Designing a minibinder against an SRPBCC family protein from Chloroflexota

Sequence of the target, the SRPBCC family protein: MGKLIHNTASCSVFTYALDVPVLRPLVLSFLTDISRMPEWASNIAKCTQISDGKLEEGSCFEVISSVMGKTLTHEVIIISLNPGFKYTVQSYSGPLPFRIEYNLQDSKKGTFISSKSEIDFSGLGPFISKIVEGFAKNQFEKDHQRLKELLESGI

Sequence of the starting minibinder: PLTEEEEFWLEWEAVEELERRAAGKDFLRELRVGHARFFHRMGKLGKLDRVTEEDVEEFYREEFGGKKPSEEFERLFKETLLDFFRAWRER

This is the structural model for those sequences.
Amino acid sequence: MGKLIHNTASCSVFTYALDVPVLRPLVLSFLTDISRMPEWASNIAKCTQISDGKLEEGSCFEVISSVMGKTLTHEVIIISLNPGFKYTVQSYSGPLPFRIEYNLQDSKKGTFISSKSEIDFSGLGPFISKIVEGFAKNQFEKDHQRLKELLESGI
Amino acid sequence: PLTEEEEFWLEWEAVEELERRAAGKDFLRELRVGHARFFHRMGKLGKLDRVTEEDVEEFYREEFGGKKPSEEFERLFKETLLDFFRAWRER
């Protein structure tokens, strides 16, 4: 079982929050539409479900991405899907293990979204990991700005 | 018409194809998916510190019983998990 367990003390943590004028079930529906992740997560080329059945907690999917010109392949499991409120995924295969959690709350304007991403860059060594972490932080912020734009434009 | 030698080589090619399929990428991917889902289920039930052979057997039956995978797949799926939990428990 590849990299399901990692030391959180070695992980880089990225957080973001946004408030969008879209109802919470529609926001969750968009976030869990894994084939559309490339529309807002710019380093992701393709996401494909690899487990049987409809998407639910325990479902698995493959993520093909590009980081600094290298193609990465991850396999990911949905470890929590609380209808309308929480969506958590965790990689179990691939380099740079990660875990991403989205929490959704109703707001006066629509939905308040908070996200937390934990990524273990320590396998790259001290110099390269700092460089990749910097690029990842900038990309994380850009992707959330893009997500906001898509949600506000009427997905 | 085919000669006996040509029939032999055609039959050998079929054997080689079956061997390639048994060791293909889909085989290993399905093992990883099944293992990830098993760990998730045991974690959800709060049983990661006390996984038993019966837990693995029950999961295998539920997850794969309708697909009837090869004996090699079944052996690798179960032995990998049981060896892992045995070693982990001994740490």

All structures and effects on binding described here were predicted by computer, and none was measured.

The first variant combined W9→R in the binder's helix 1 with R21→E in the same helix, and computed binding stayed about level. Neither position had a steady contact with the target before or after, which may be why such large changes in charge mattered so little. The starting design remained the parent, the design on which further swaps were made.

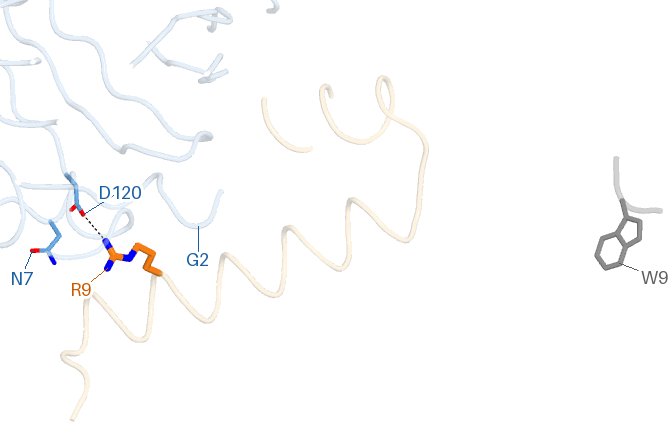
W9→R near target G2, N7 and D120, with the old side chain in gray, the new one in orange and target residues in blue. Each close-up shows one of several predicted models, with close polar atoms joined by dashes; the text goes by what most predictions agree on, which may be fewer bonds.

With V33→L and A36→M in helix 2, computed binding went down sharply. V33 had rested against target I50 and C60, and A36 against target Y92, but the variant could not be placed reliably on the target. Both swaps added bulk, so crowding was a plausible cause.

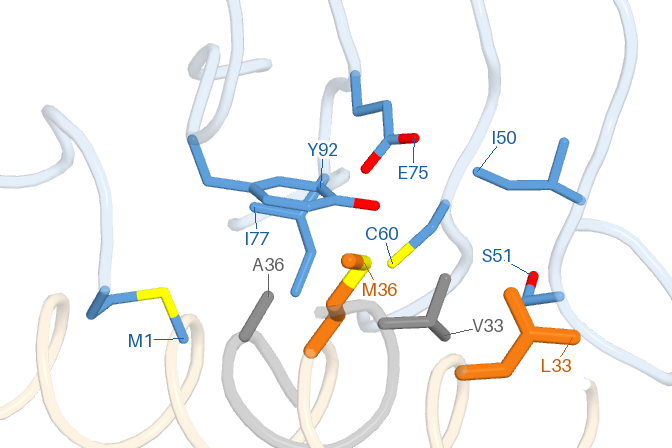
V33→L and A36→M among target I50, C60, I77 and Y92.

A36→L alone was computed to be strongly unfavorable. No dependable binding arrangement emerged once leucine replaced the alanine beside target Y92. Alanine's methyl group probably let helix 2 lie close to the target's strands, in a space too tight for leucine.

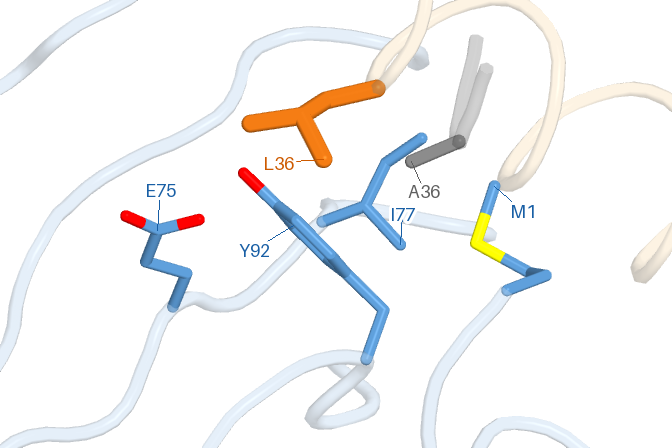
A36→L beside target E75, I77 and Y92.

The swap R32→W, also in helix 2, was expected to give a much weaker binder. R32 had formed a salt bridge with target E75, which an uncharged indole could not replace, and the binder's position became uncertain.

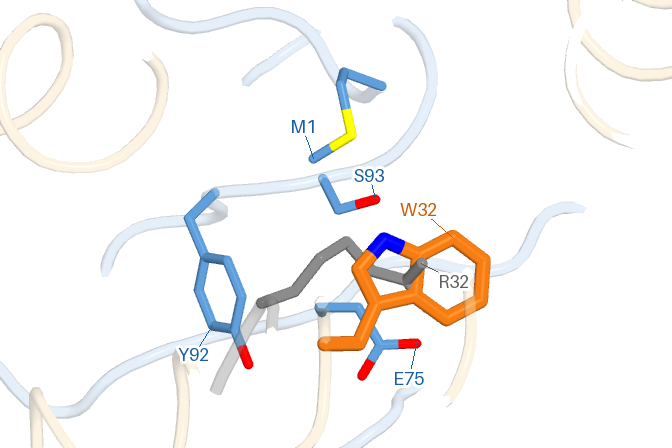
R32→W with target E75, Y92 and S93.

Pairing V33→I with R37→E sent computed binding far down and left no trustworthy model of the complex. In the parent, V33 touched target I50 and C60, while R37 lay against C60 and hydrogen-bonded to the backbone of target G58. Glutamate's charged side chain cannot donate such a bond, and isoleucine may have been too large, but the two effects were not separated.

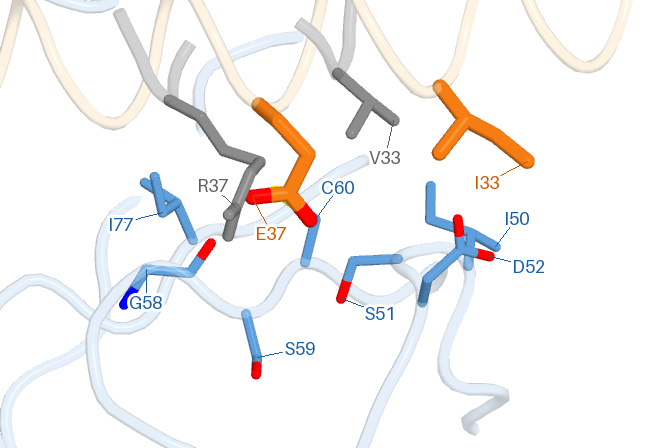
V33→I and R37→E near target I50, G58 and C60.

W12→M in helix 1 was computed to be favorable, and this variant became the parent. Neither tryptophan nor methionine held a steady contact with the target, so the contacts did not explain the gain.

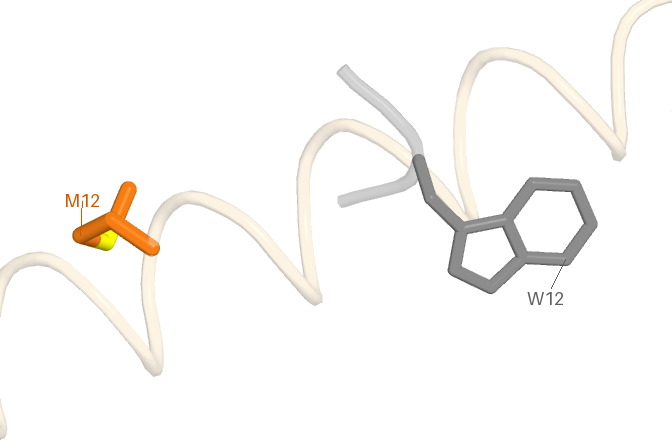
W12→M, with no target residue near enough to be drawn.

When R32→H was made in this parent, computed binding fell steeply. The salt bridge to target E75 gave way to an uncertain placement of the binder. Histidine is short and mostly neutral, so this result, like that for tryptophan, suggested a need for arginine's reach and charge.

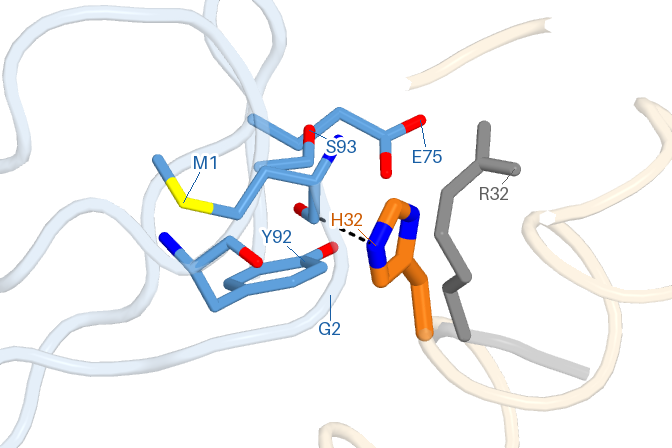
R32→H beside target E75, Y92 and S93.

A variant carrying A36→H and R37→P was expected to be a far weaker binder, and it had no reliable bound position. A36 had touched target Y92, and R37 had met target G58 and C60. Histidine may have crowded the alanine's site, while proline lacks arginine's hydrogen-bond donors and tends to disrupt helices. Either could have been responsible.

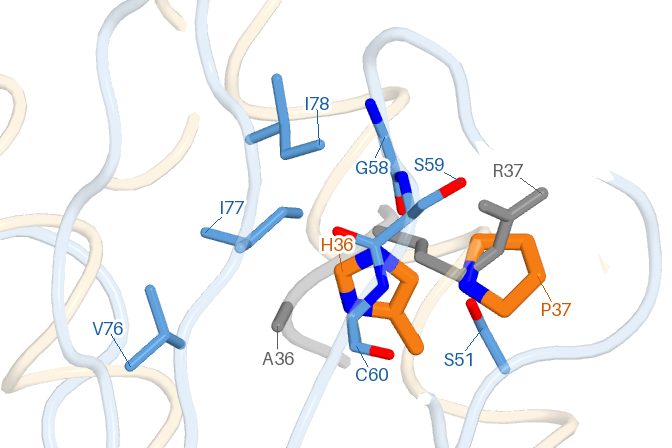
A36→H and R37→P near target G58, C60 and I77.

R29→N and R37→Y together in helix 2 were computed to be highly unfavorable. In the parent, R29 leaned on target I50 and R37 bonded to the backbone of target G58. The variant's complex was too uncertain to show what replaced these contacts, and this result alone could not single out either swap.

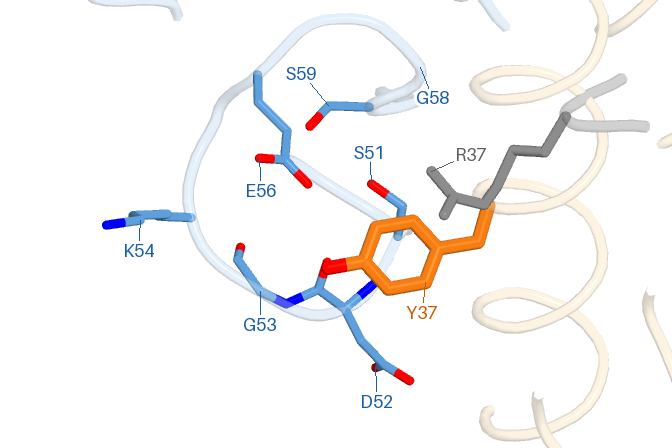
R37→Y with target S51, D52, G58 and S59.

T80→F in helix 4 left computed binding essentially unchanged. Threonine had made no lasting contact, whereas phenylalanine reached target M1. The binder also shifted, bringing its E4 against target F127 and its F8 against target I128 and V132. These added contacts brought no net predicted benefit, and the swap was not kept.

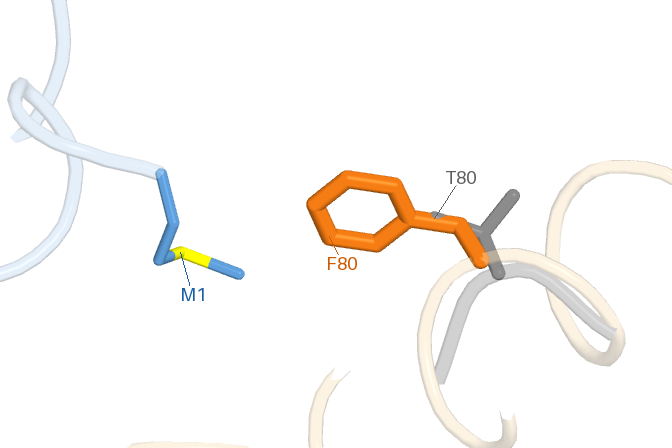
T80→F next to target M1.

On its own, R37→Y was computed to be roughly neutral, and the parent was retained. Tyrosine preserved the backbone hydrogen bond and the contacts with target G58 and C60, and also reached target I77. As the binder moved, R29 and V33 lost their nonpolar contacts, while E4 paired with target K86 and R99 but approached the like-charged target E101. Because tyrosine was tolerated, the earlier double swap probably suffered from R29→N, alone or in combination.

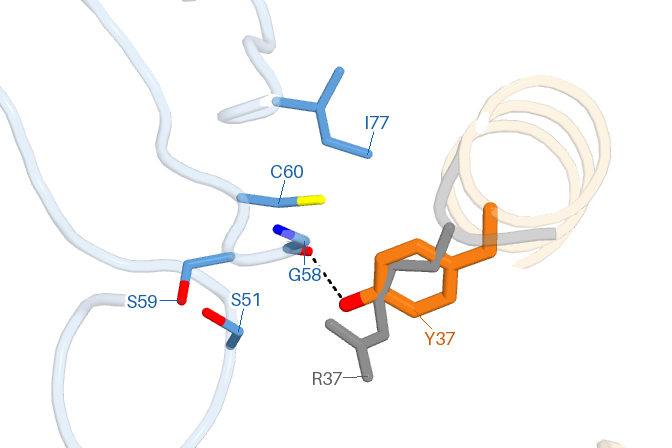
R37→Y among target G58, C60 and I77.

With W9→R in helix 1 and T80→Y in helix 4, computed binding went up greatly, and the variant became the parent. Neither old residue had engaged the target steadily. R9 only grazed target S10 and D120, and Y80 found no steady partner. The binder shifted, however, so that its F8 met target Q90 and P97 and its M12 met P97, while its F39 left target L4. The gain may have come from this engagement of helix 1, although neither swap was tested alone.

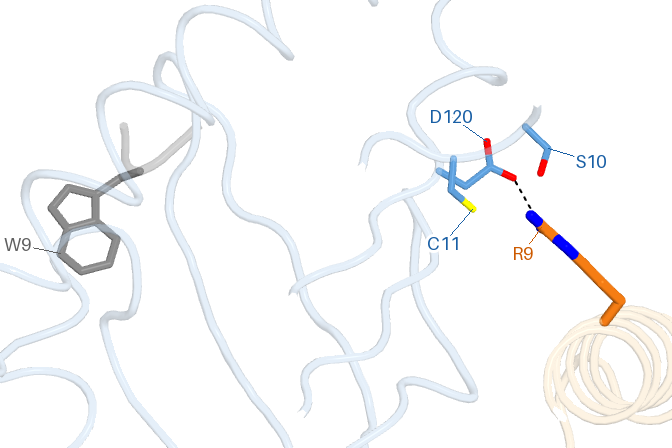
W9→R near target S10, C11 and D120.

The helix 1 swaps E4→V and E11→D were expected to make a weaker binder. Valine merely brushed target R99, where E4 had formed a salt bridge. D11 kept E11's hydrogen bond to target Q90 but lost its contact with target Y92, and the binder moved. The missing charge, the shorter side chain or both could have accounted for the loss.

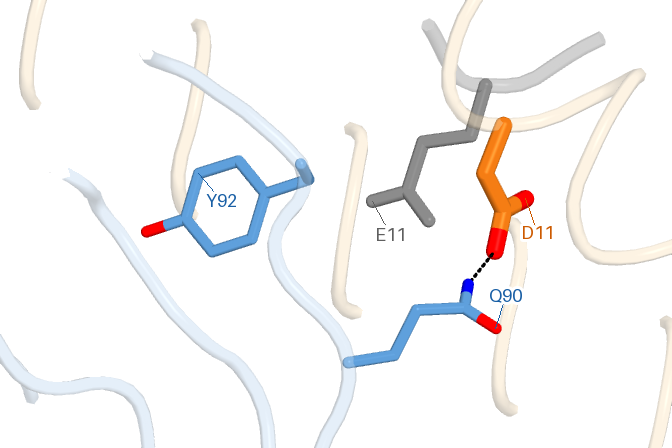
E11→D with target Q90 and Y92.

E4→K, combined with K67→F in helix 3, drove computed binding far down, with no convincing placement on the target. Both positions had made salt bridges, E4 to target R99 and K67 to target D52. Lysine at position 4 would likely repel R99, and phenylalanine had no charge to offer D52.

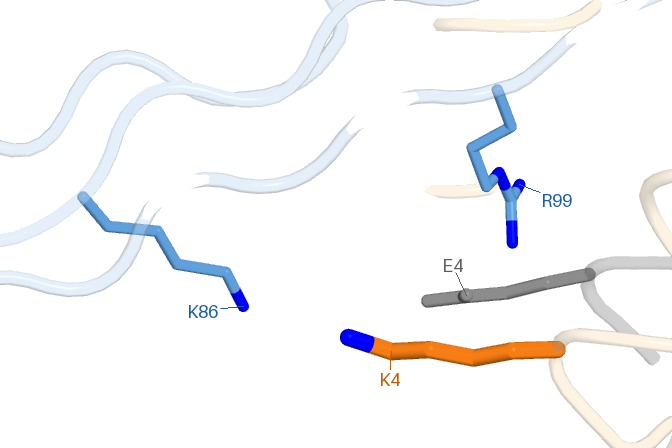
E4→K near target K86 and R99.

The single swap F8→A in helix 1 was computed to be very unfavorable. The ring had covered target Q90 and P97, whereas alanine held no steady contact. The binder shifted toward target M1 and L4, and lost both M12's contact with target P97 and E19's hydrogen bond to target S93. This suggested that the ring helped seat the whole helix.

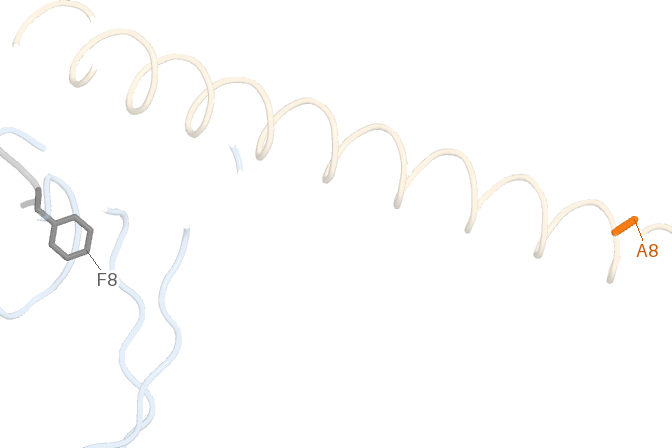
F8→A, with no target residue within drawing range.

After E4→Q and R32→L, computed binding dropped heavily and the binder's position was unresolved. E4 had been paired with target R99, and R32 with target E75. Both replacements were neutral, so the loss fitted a need for complementary charges, as with the earlier swaps of R32, but the share due to E4→Q was unknown.

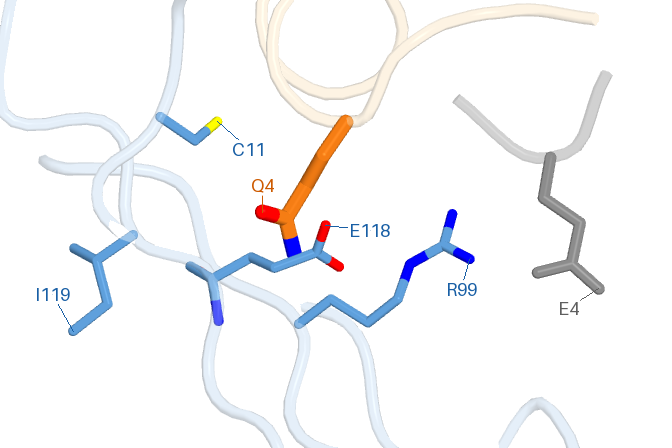
E4→Q beside target C11, R99 and E118.

The variant with F8→Y in helix 1 and H40→N in helix 2 was expected to bind more weakly than the parent. The ring left target Q90 and P97 for target L4, I5 and H6, and hydrogen-bonded to target D120. N40 stayed against target I77 and I79 but lost histidine's hydrogen bond to target E57. In the shifted binder, K44 gained a bond to the backbone of target I79, while M12 and E19 parted from target P97 and S93. Tyrosine's hydroxyl may have drawn helix 1 out of place, though H40→N could also have contributed.

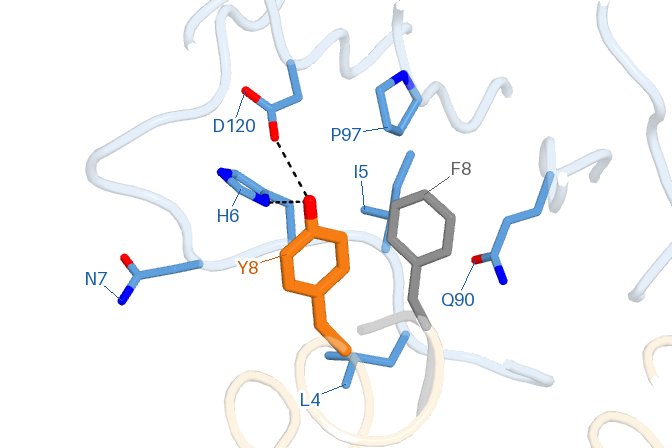
F8→Y among target L4, I5, H6, Q90, P97 and D120.

With F8→W, computed binding went up, and the swap was kept. The binder shifted, and tryptophan retained phenylalanine's contacts with target Q90 and P97 while extending to target C11, F98 and R99. It also hydrogen-bonded to the backbone of target S91. The indole's broader surface and its NH donor probably suited this partly polar site better than a plain phenyl ring.

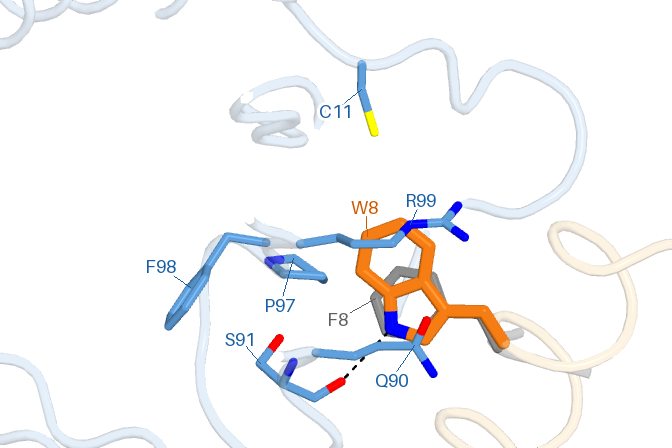
F8→W with target C11, Q90, S91, P97, F98 and R99.

That variant was the best overall. It carried F8→W, W9→R, W12→M and T80→Y, had a confidently predicted interface, and was expected to be a far stronger binder than the starting design.

Final sequence: PLTEEEEWRLEMEAVEELERRAAGKDFLRELRVGHARFFHRMGKLGKLDRVTEEDVEEFYREEFGGKKPSEEFERLFKEYLLDFFRAWRER

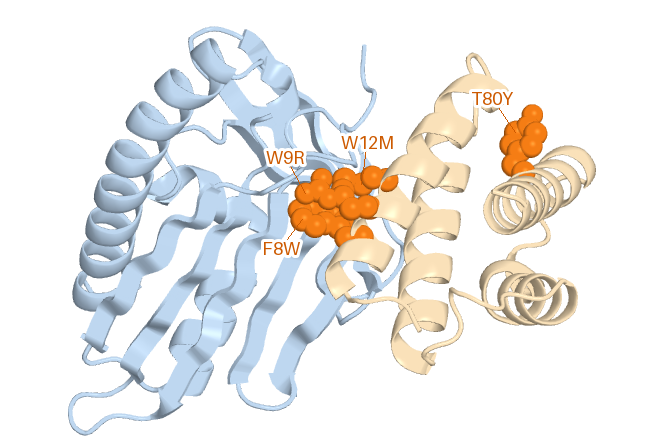
The whole final complex, with the target in pale blue, the binder in pale orange and the side chains that differ from the start as orange spheres.

For this target, the predictions favored a binder that engaged through both helix 1 and helix 2. On helix 1 they favored a large aromatic at position 8 against target Q90 and P97, with tryptophan the best of those tried. Around it in the final model, M12 lay on target P97, E11 and V15 touched target Y92, and E19 bonded to target S93. An acid at position 4 paired with target R99, and a base at position 9 with target D120.

On helix 2 the predictions favored keeping long, positive side chains at positions 29 and 32, facing the acidic patch of target E62 and E75, and small nonpolar ones at 33 and 36, though position 33 was never changed alone. Position 37 accepted arginine or tyrosine, both able to bond to the backbone of target G58. H40 and K44 met target E57, and K67 on helix 3 paired with target D52. The predictions argued against adding bulk at position 36, removing the ring at position 8, or neutralizing or reversing the charges in salt bridges, most clearly at R32.